The target is a Toll/interleukin-1 receptor domain-containing protein from Oculatella sp. FACHB-28, or possibly one domain of it: MFVASAPHLDSSTDGTDQDVFISYSRADKTFVKSLYEKLSATGRGAWVDWEDIPITAEWWREIEAGIESTNTFVFIISPASVQSKVCRQEIDHAVFNHKRLLPIVWREGFEQEQVHPALRRHNWLFFRESDDSDQALQSLINVSSG

The starting design is a minibinder of 73 residues: QRYRRRSDYSPEAQALSDAAYRRYRELLERPLSEADRAEADRVLDANYELQQRIDNGADPDEVLRELAELLRQ

Here is the predicted structure of the unmutated complex.
Amino acid sequence: MFVASAPHLDSSTDGTDQDVFISYSRADKTFVKSLYEKLSATGRGAWVDWEDIPITAEWWREIEAGIESTNTFVFIISPASVQSKVCRQEIDHAVFNHKRLLPIVWREGFEQEQVHPALRRHNWLFFRESDDSDQALQSLINVSSG
Amino acid sequence: QRYRRRSDYSPEAQALSDAAYRRYRELLERPLSEADRAEADRVLDANYELQQRIDNGADPDEVLRELAELLRQ
């Protein structure tokens, strides 16, 4: 077994972790890369698992630490993500660690009852192709501040 | 509104929150019945309500003790 991640300890920060955790399905990875770049350009950090690897106990511990270290949990809603058991586990962890939940709709075509109940209590942001991406990004920045 | 970090809760409040999480996960690890689904929903709802109260300034220790009592029913 290989340790797939090499956590980097940075003692020069205020204990700051990334500002947001982004939970997403692999099917939506291109959108997530674009969102990540836009957030970085505004000076905000995001914890994102880019790897396409099998879930292991070691991997899951890294995900838990990533969620716990951020204040805002962003979930990318799409037909693929609402069916993902991994995403459900990540949402559960964020919910019970009392993270600020921020649902973002990327692609429609899912049933409302497929969306995790905790997320249905929140206003959703929309980043669909027809949406004004600059305004949506500003809304994300505003909601995730604080 | 300023989100309070769970890491800022007292050790007792963190333990009560962990117990609620453990309860929720136990309910999901079994074949779900309508009763189990309803109980899991109640745990989620209670967790949401307590988080809103804490975010609005309530004492986490007091609110989490209330949650623990509700979950015993």
């Amino acid at each position: 077994m290989f340790v797939a991640s090499a956590p980097h300890l940075d003692s020069s920060t205020d204990g700051t972790d990334q500002d947001v955790f982004i939970s997403y399905s692999r099917a939506d990875k291109t959108f997530v890369k674009s969102l990540y770049e836009k957030l970085s350009a505004t000076g905000r950090g995001a914890w994102v698992d880019w790897e396409d690897i099998p879930i292991t106990a070691e991997w899951w511990r890294e995900i838990e630490a990533g969620i716990e270290s951020t204040n805002t949990f962003v979930f990318i809603i799409s037909p693929a993500s609402v069916q993902s058991k991994v995403c459900r586990q990540e949402i559960d962890h964020a919910v019970f660690n009392h993270k600020r939940l921020l649902p973002i709709v990327w692609r429609e075509g899912f049933e409302q009852e497929q969306v995790h109940p905790a997320l249905r209590r929140h206003n959703w942001l929309f980043f669909r192709e027809s949406d004004d991406s600059d305004q949506a990004l500003q809304s994300l920045i505003n909601v995730s501040s604080g | 509104q300023r989100y309070r970090r769970r890491s800022d809760y007292s050790p007792e409040a963190q333990a009560l929150s962990d117990a609620a999480y453990r309860r929720y996960r136990e309910l999901l690890e079994r074949p779900l019945s309508e009763a189990d689904r309803a109980e899991a929903d109640r745990v989620l709802d209670a967790n949401y309500e307590l988080q809103q109260r804490i975010d609005n300034g309530a004492d986490p220790d007091e609110v989490l003790r209330e949650l623990a009592e509700l979950l015993r029913q």

The site centres on a target helix bearing D92, H93, V95, F96 and N97, and continues through H98 to the strand residue R100. The target's N71 lies on one flank, and its H116, P117 and R121 on the other. The binder meets this surface with its first two helices and an N-terminal loop.

All structures and outcomes described here are computed predictions, plausible but unverified by measurement. Each round makes substitutions in the best design so far, called the reference, and is judged against it.

## Round 1: The tyrosines of helix 1

Y21→V + Y24→V has a large predicted consequence for complex formation: a loss. In the reference, both binder tyrosines lie against target D92 and F96, with Y21 hydrogen-bonding to H93 and Y24 to D92. The variant has no reliable bound position. Valine lacks the reach and hydroxyl of tyrosine and is less suited to a helix, which may explain the result, though the two positions cannot be judged separately.

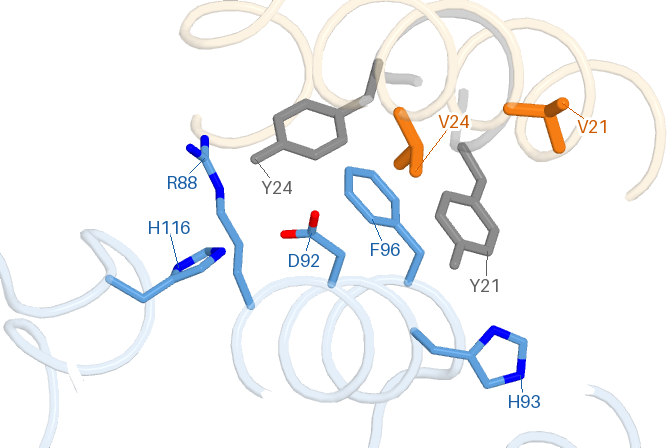
Y21→V + Y24→V, laid onto the earlier design's pose near target D92, H93 and F96, with old side chains gray, new ones orange and target residues blue. Only one of the repeated predictions is pictured each time, with dashes for its possible hydrogen bonds; the discussion ignores those that don't recur across predictions.

## Round 2: An isomer at position 44

L44→I is predicted to render the binder far less potent at binding the target. The leucine, on helix 2, nestles among target F96, H116 and P117; with isoleucine, the model cannot place the binder with confidence. The two side chains share their size and hydrophobicity, but isoleucine branches closer to the backbone. This patch therefore appears to select for shape.

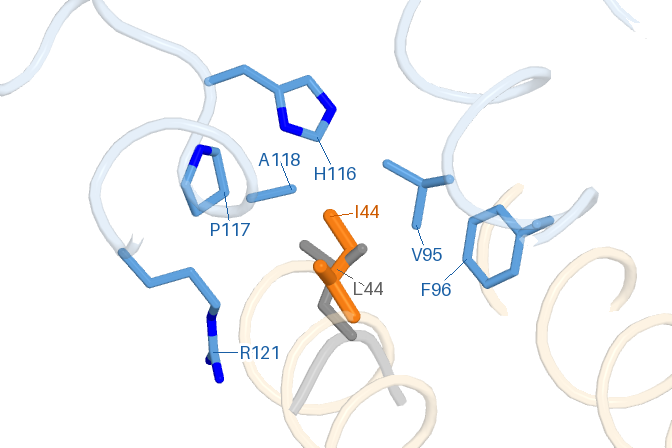
L44→I beside target F96, H116 and P117.

## Round 3: Aliphatic residues in the loop

According to the prediction, R5→A + Y9→I makes the binder much worse at holding the target. In the reference loop, R5 hydrogen-bonds to target N71, while Y9 rests on target H98 and bonds to it. No convincing complex emerges for the variant. Neither new side chain can form a hydrogen bond, so the loop may lose its anchorage through either change or both.

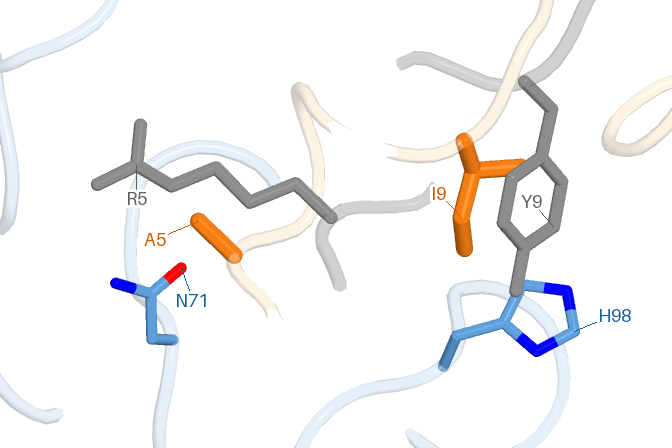
R5→A + Y9→I with target N71 and H98.

## Round 4: Positions 3 and 51

Y3→E + Q51→T makes predicted binding weaker. The binder's loop residue Y3 lies against target R100, whereas glutamate only grazes target N71 and forms no salt bridge with the arginine. On helix 2, threonine still touches and hydrogen-bonds to target H98, but lacks the glutamine's bond to its backbone.

The loop also rearranges. Binder Y9 loses its bond to H98, Q1 reaches target G146, and R4 gains a backbone bond to target K99 while bringing its positive charge near R100. The new contacts apparently do not repay the losses and the repulsion.

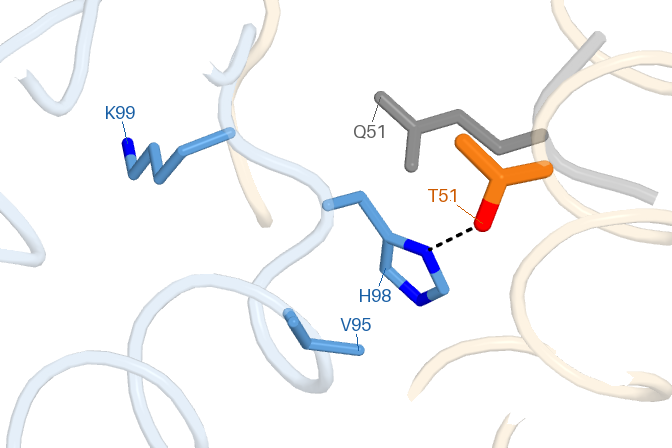
Q51→T beside target V95, H98 and K99.

## Round 5: Removing two charges

Per the model, R2→F + D45→N probably impairs recognition of the target severely. Binder R2, in the loop, has no lasting contact, while D45 on helix 2 forms a salt bridge with target R121. The variant's placement is uncertain. Loss of the ion pair is a tempting explanation, but the new phenylalanine may also contribute.

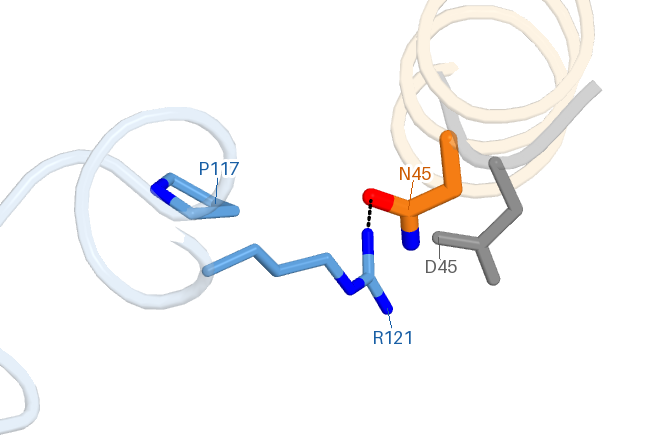
D45→N near target P117 and R121.

## Round 6: Leucine at position 46

Upon A46→L, the complex is expected to form more readily, and this variant becomes the reference. Neither side chain at this helix 2 position makes a persistent contact with the target, and the only gain is a distant one, between binder R2 and target G146. The contacts do not readily explain the improvement; leucine may act through the binder's own packing.

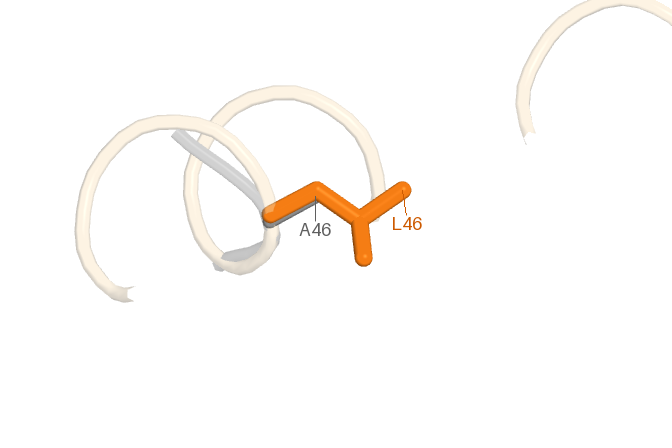
A46→L, with no target residue close enough to be drawn.

## Round 7: Conservative exchanges at 6 and 47

For R6→K + N47→Q, the computed consequence for complex formation is a gain, and both substitutions are carried forward. On helix 2, glutamine preserves the asparagine's hydrogen bonds to the target's V95 backbone and H98, along with its contact with F96. Longer by one methylene, it also leans on V95. In the loop, lysine touches target H98 as well as the arginine's partner, N97.

Binder Y3 gains contacts with target N71 and K99 and a bond to the H98 backbone, while R2 leaves target G146 and Y9 loses its bond to H98. A closer fit along this stretch is plausible, but neither substitution can claim it alone.

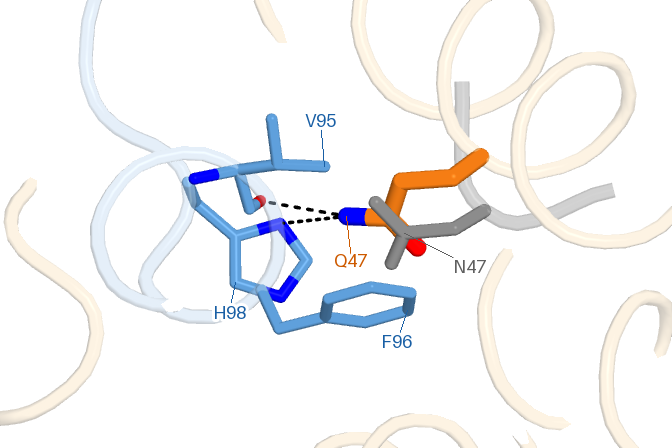
N47→Q against target V95, F96 and H98.

## Round 8: An acid and an aromatic ring

K6→D + L44→Y may, on the model's evidence, render the binder far less potent. Reference K6 touches target N97 and H98, and L44 fits among target F96, H116 and P117. No dependable arrangement is found for the variant. Tyrosine may be too bulky for a patch that also rejects isoleucine, although the shorter, oppositely charged loop residue could share the blame.

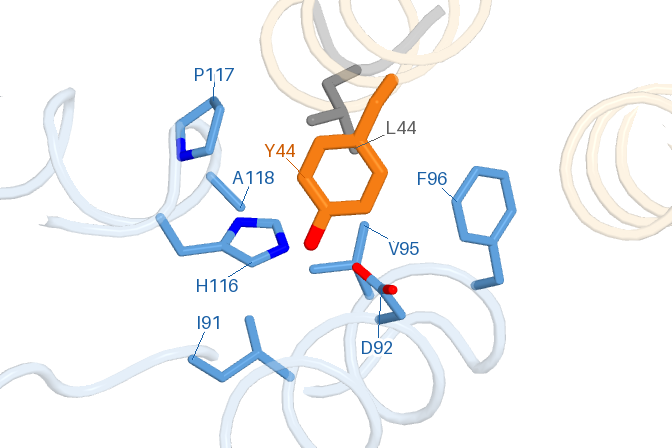
L44→Y amid target V95, F96, H116 and P117.

## Round 9: The hydroxyl at position 9

The prediction is that Y9→F makes the binder worse at holding the target. Either ring rests on target H98, and the tyrosine has no hydrogen bond to it in this reference. What disappears is a bond between binder Y3 and the backbone of target R100. Local contacts do not account for the decline, which may reflect a shift along the loop.

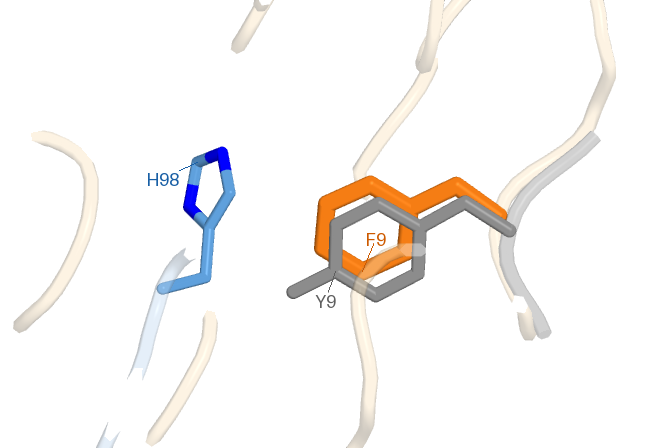
Y9→F next to target H98.

## Round 10: Arginine and tryptophan

K6→R + Y24→W makes modelled binding much weaker. On helix 1, reference Y24 hydrogen-bonds to target R88 and D92 and lies against D92 and F96, while K6 touches target N97 and H98. The variant cannot be positioned reliably. Since arginine at position 6 is compatible with the starting complex, suspicion falls mainly on tryptophan, which is larger than tyrosine and lacks its hydroxyl.

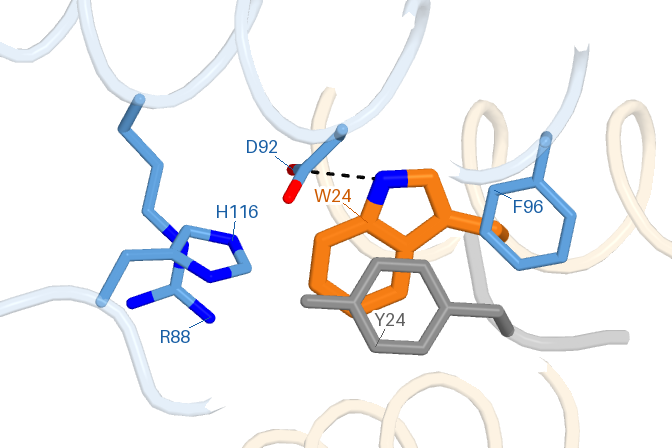
Y24→W with target R88, D92, F96 and H116.

## Round 11: Proline and isoleucine

Per the model, R4→P + Y48→I probably enhances recognition of the target, and the pair enters the reference. On helix 2, tyrosine lies against target R121 and H122, whereas isoleucine covers P117, A118 and R121, a surface whose nonpolar parts suit a compact aliphatic group. Binder R4 has no stable contact; proline just brushes target H98 and may stiffen the loop. Either substitution could supply the benefit.

Binder Y9 regains its bond to H98, while Y3 loses its bond to that residue's backbone and Y21 leaves target D92. The salt bridge between binder D45 and target R121 also disappears, so it seems dispensable in this setting.

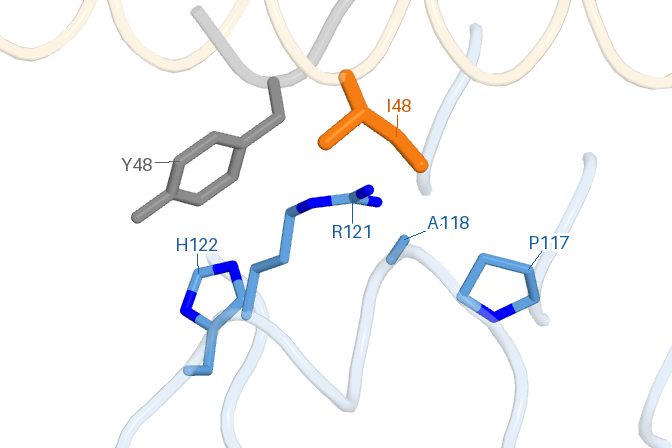
Y48→I over target P117, A118, R121 and H122.

## Round 12: Arginine and phenylalanine

Upon K6→R + Y24→F, the complex is predicted to form less readily. Phenylalanine keeps the tyrosine's packing against target D92 and F96 but cannot hydrogen-bond to R88 or D92. Arginine only skims target N97, where lysine bonds to it and also touches H98. Both positions give up polar contacts, and both may contribute to the decline.

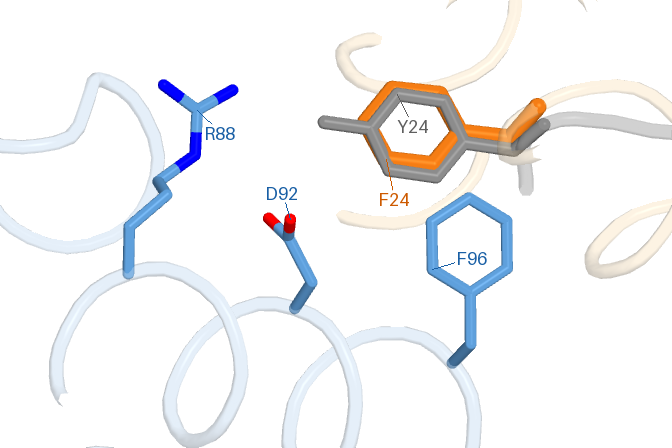
Y24→F facing target R88, D92 and F96.

## Round 13: Histidine at position 24

Y24→H carries a large loss in computed complex formation. Histidine still touches target F96, but the packing against D92 and the hydrogen bonds to R88 and D92 are gone. This substitution isolates the importance of binder position 24. A polar ring alone appears insufficient, probably because it takes the length of tyrosine to reach the charged pair while resting on F96.

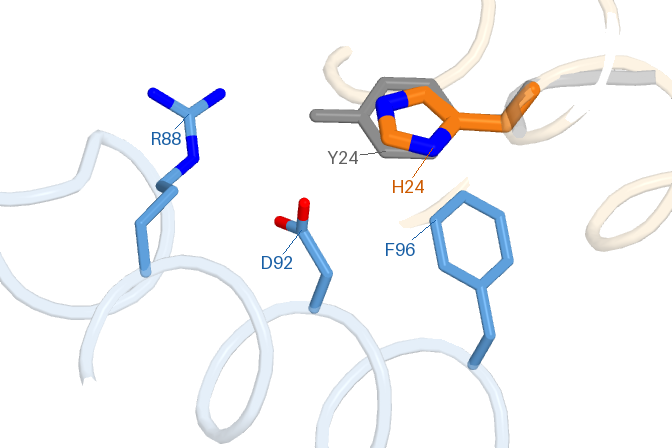
Y24→H facing target R88, D92 and F96.

## Round 14: Loop positions 2 and 9

R2→Q + Y9→F is expected to leave the binder about equally potent, and the reference is retained. Glutamine gives up the arginine's glancing contact with target G146. Phenylalanine stays against target H98 without the tyrosine's hydrogen bond. Because Y9→F alone is unfavorable in round 9, its cost seems to depend on the surrounding sequence, or is offset here by R2→Q.

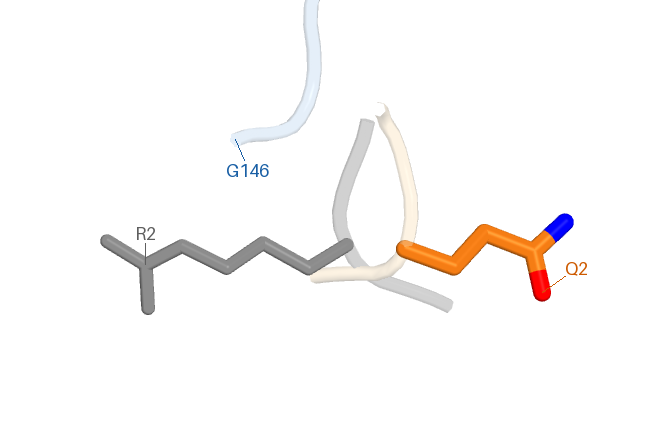
R2→Q near target G146.

## Round 15: Shorter side chains at 25 and 48

According to the prediction, R25→N + I48→A loosens the binder's hold on the target. On helix 1, asparagine loses the arginine's marginal contact with target E64. On helix 2, alanine retains target R121 but no longer reaches P117 or A118. The uncovered nonpolar surface is the likelier cause, though the pairing leaves this unproven.

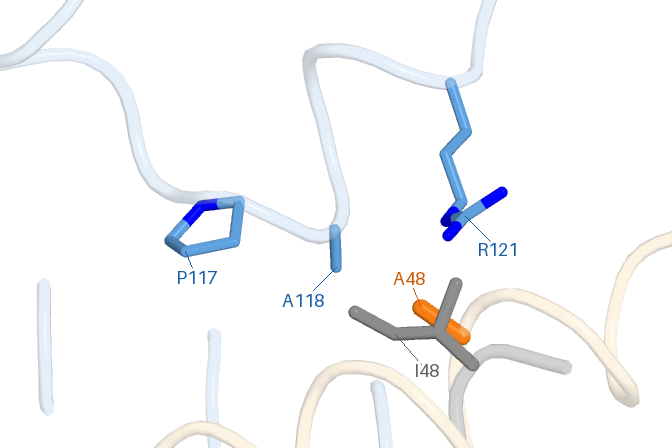
I48→A over target P117, A118 and R121.

## Round 16: Glutamines in helix 1

S17→Q + A20→Q makes predicted binding weaker. Like serine, binder Q17 hydrogen-bonds to the target's F96 backbone and H98, and it adds packing against F96. Position 20 only grazes F96 with either side chain. Elsewhere, binder R5 gains a salt bridge with target D17, but target H98 loses its contact with binder K6 and its bond to Q51. The added bulk may displace these neighbours.

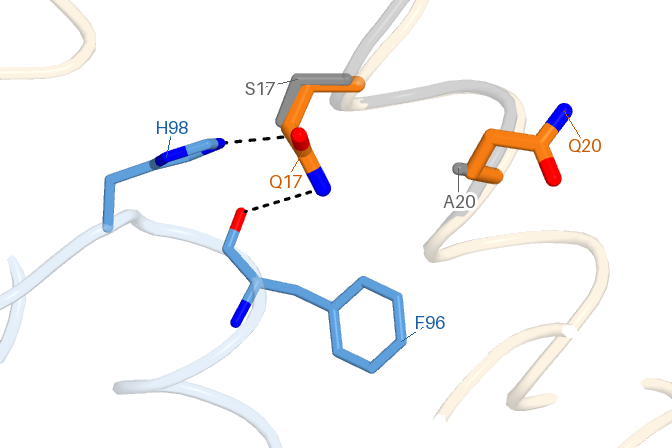
S17→Q + A20→Q beside target F96 and H98.

## What the target asks of a binder

The best design is the reference established in round 11. It carries R4→P + R6→K + A46→L + N47→Q + Y48→I and is predicted to bind far better than the starting design.

Its sequence is: QRYPRKSDYSPEAQALSDAAYRRYRELLERPLSEADRAEADRVLDLQIELQQRIDNGADPDEVLRELAELLRQ

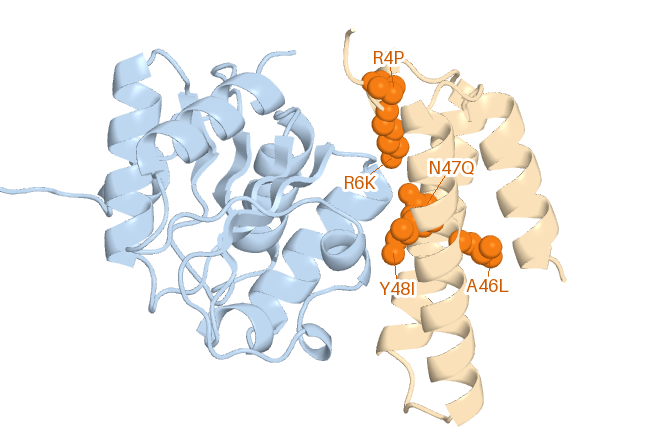
The whole final complex, with the target pale blue, the binder pale orange and the side chains that differ from the start as orange spheres.

The predictions favor a binder that surrounds target F96 with aromatic and aliphatic surface, supplied here by Y21, Y24, V43, L44 and Q47. The clearest preferences are for tyrosine at 24, whose hydroxyl can reach target R88 and D92, and leucine at 44, against target H116 and P117. Tyrosine at 21 adds a bond to target H93. Isoleucine at 48 appears to suit the target's P117 and A118 patch, and leucine at 46 helps without a steady contact of its own.

Around this core, the predictions favor hydrogen bonds to target H98 and the nearby backbone, from a small serine at 17 and glutamines at 47 and 51. The binder's loop extends the network, pairing Y3 with the backbone of target K99 and R100, R5 with target N71, K6 with target N97, and Y9 with target H98. Most of these preferences rest on paired substitutions and are correspondingly less certain.

The predictions disfavor replacing Y24, even with another aromatic residue, altering the shape of L44, and stripping hydrogen-bonding groups from the loop. More tentatively, they argue against shrinking position 48 to alanine or enlarging positions 17 and 20 together.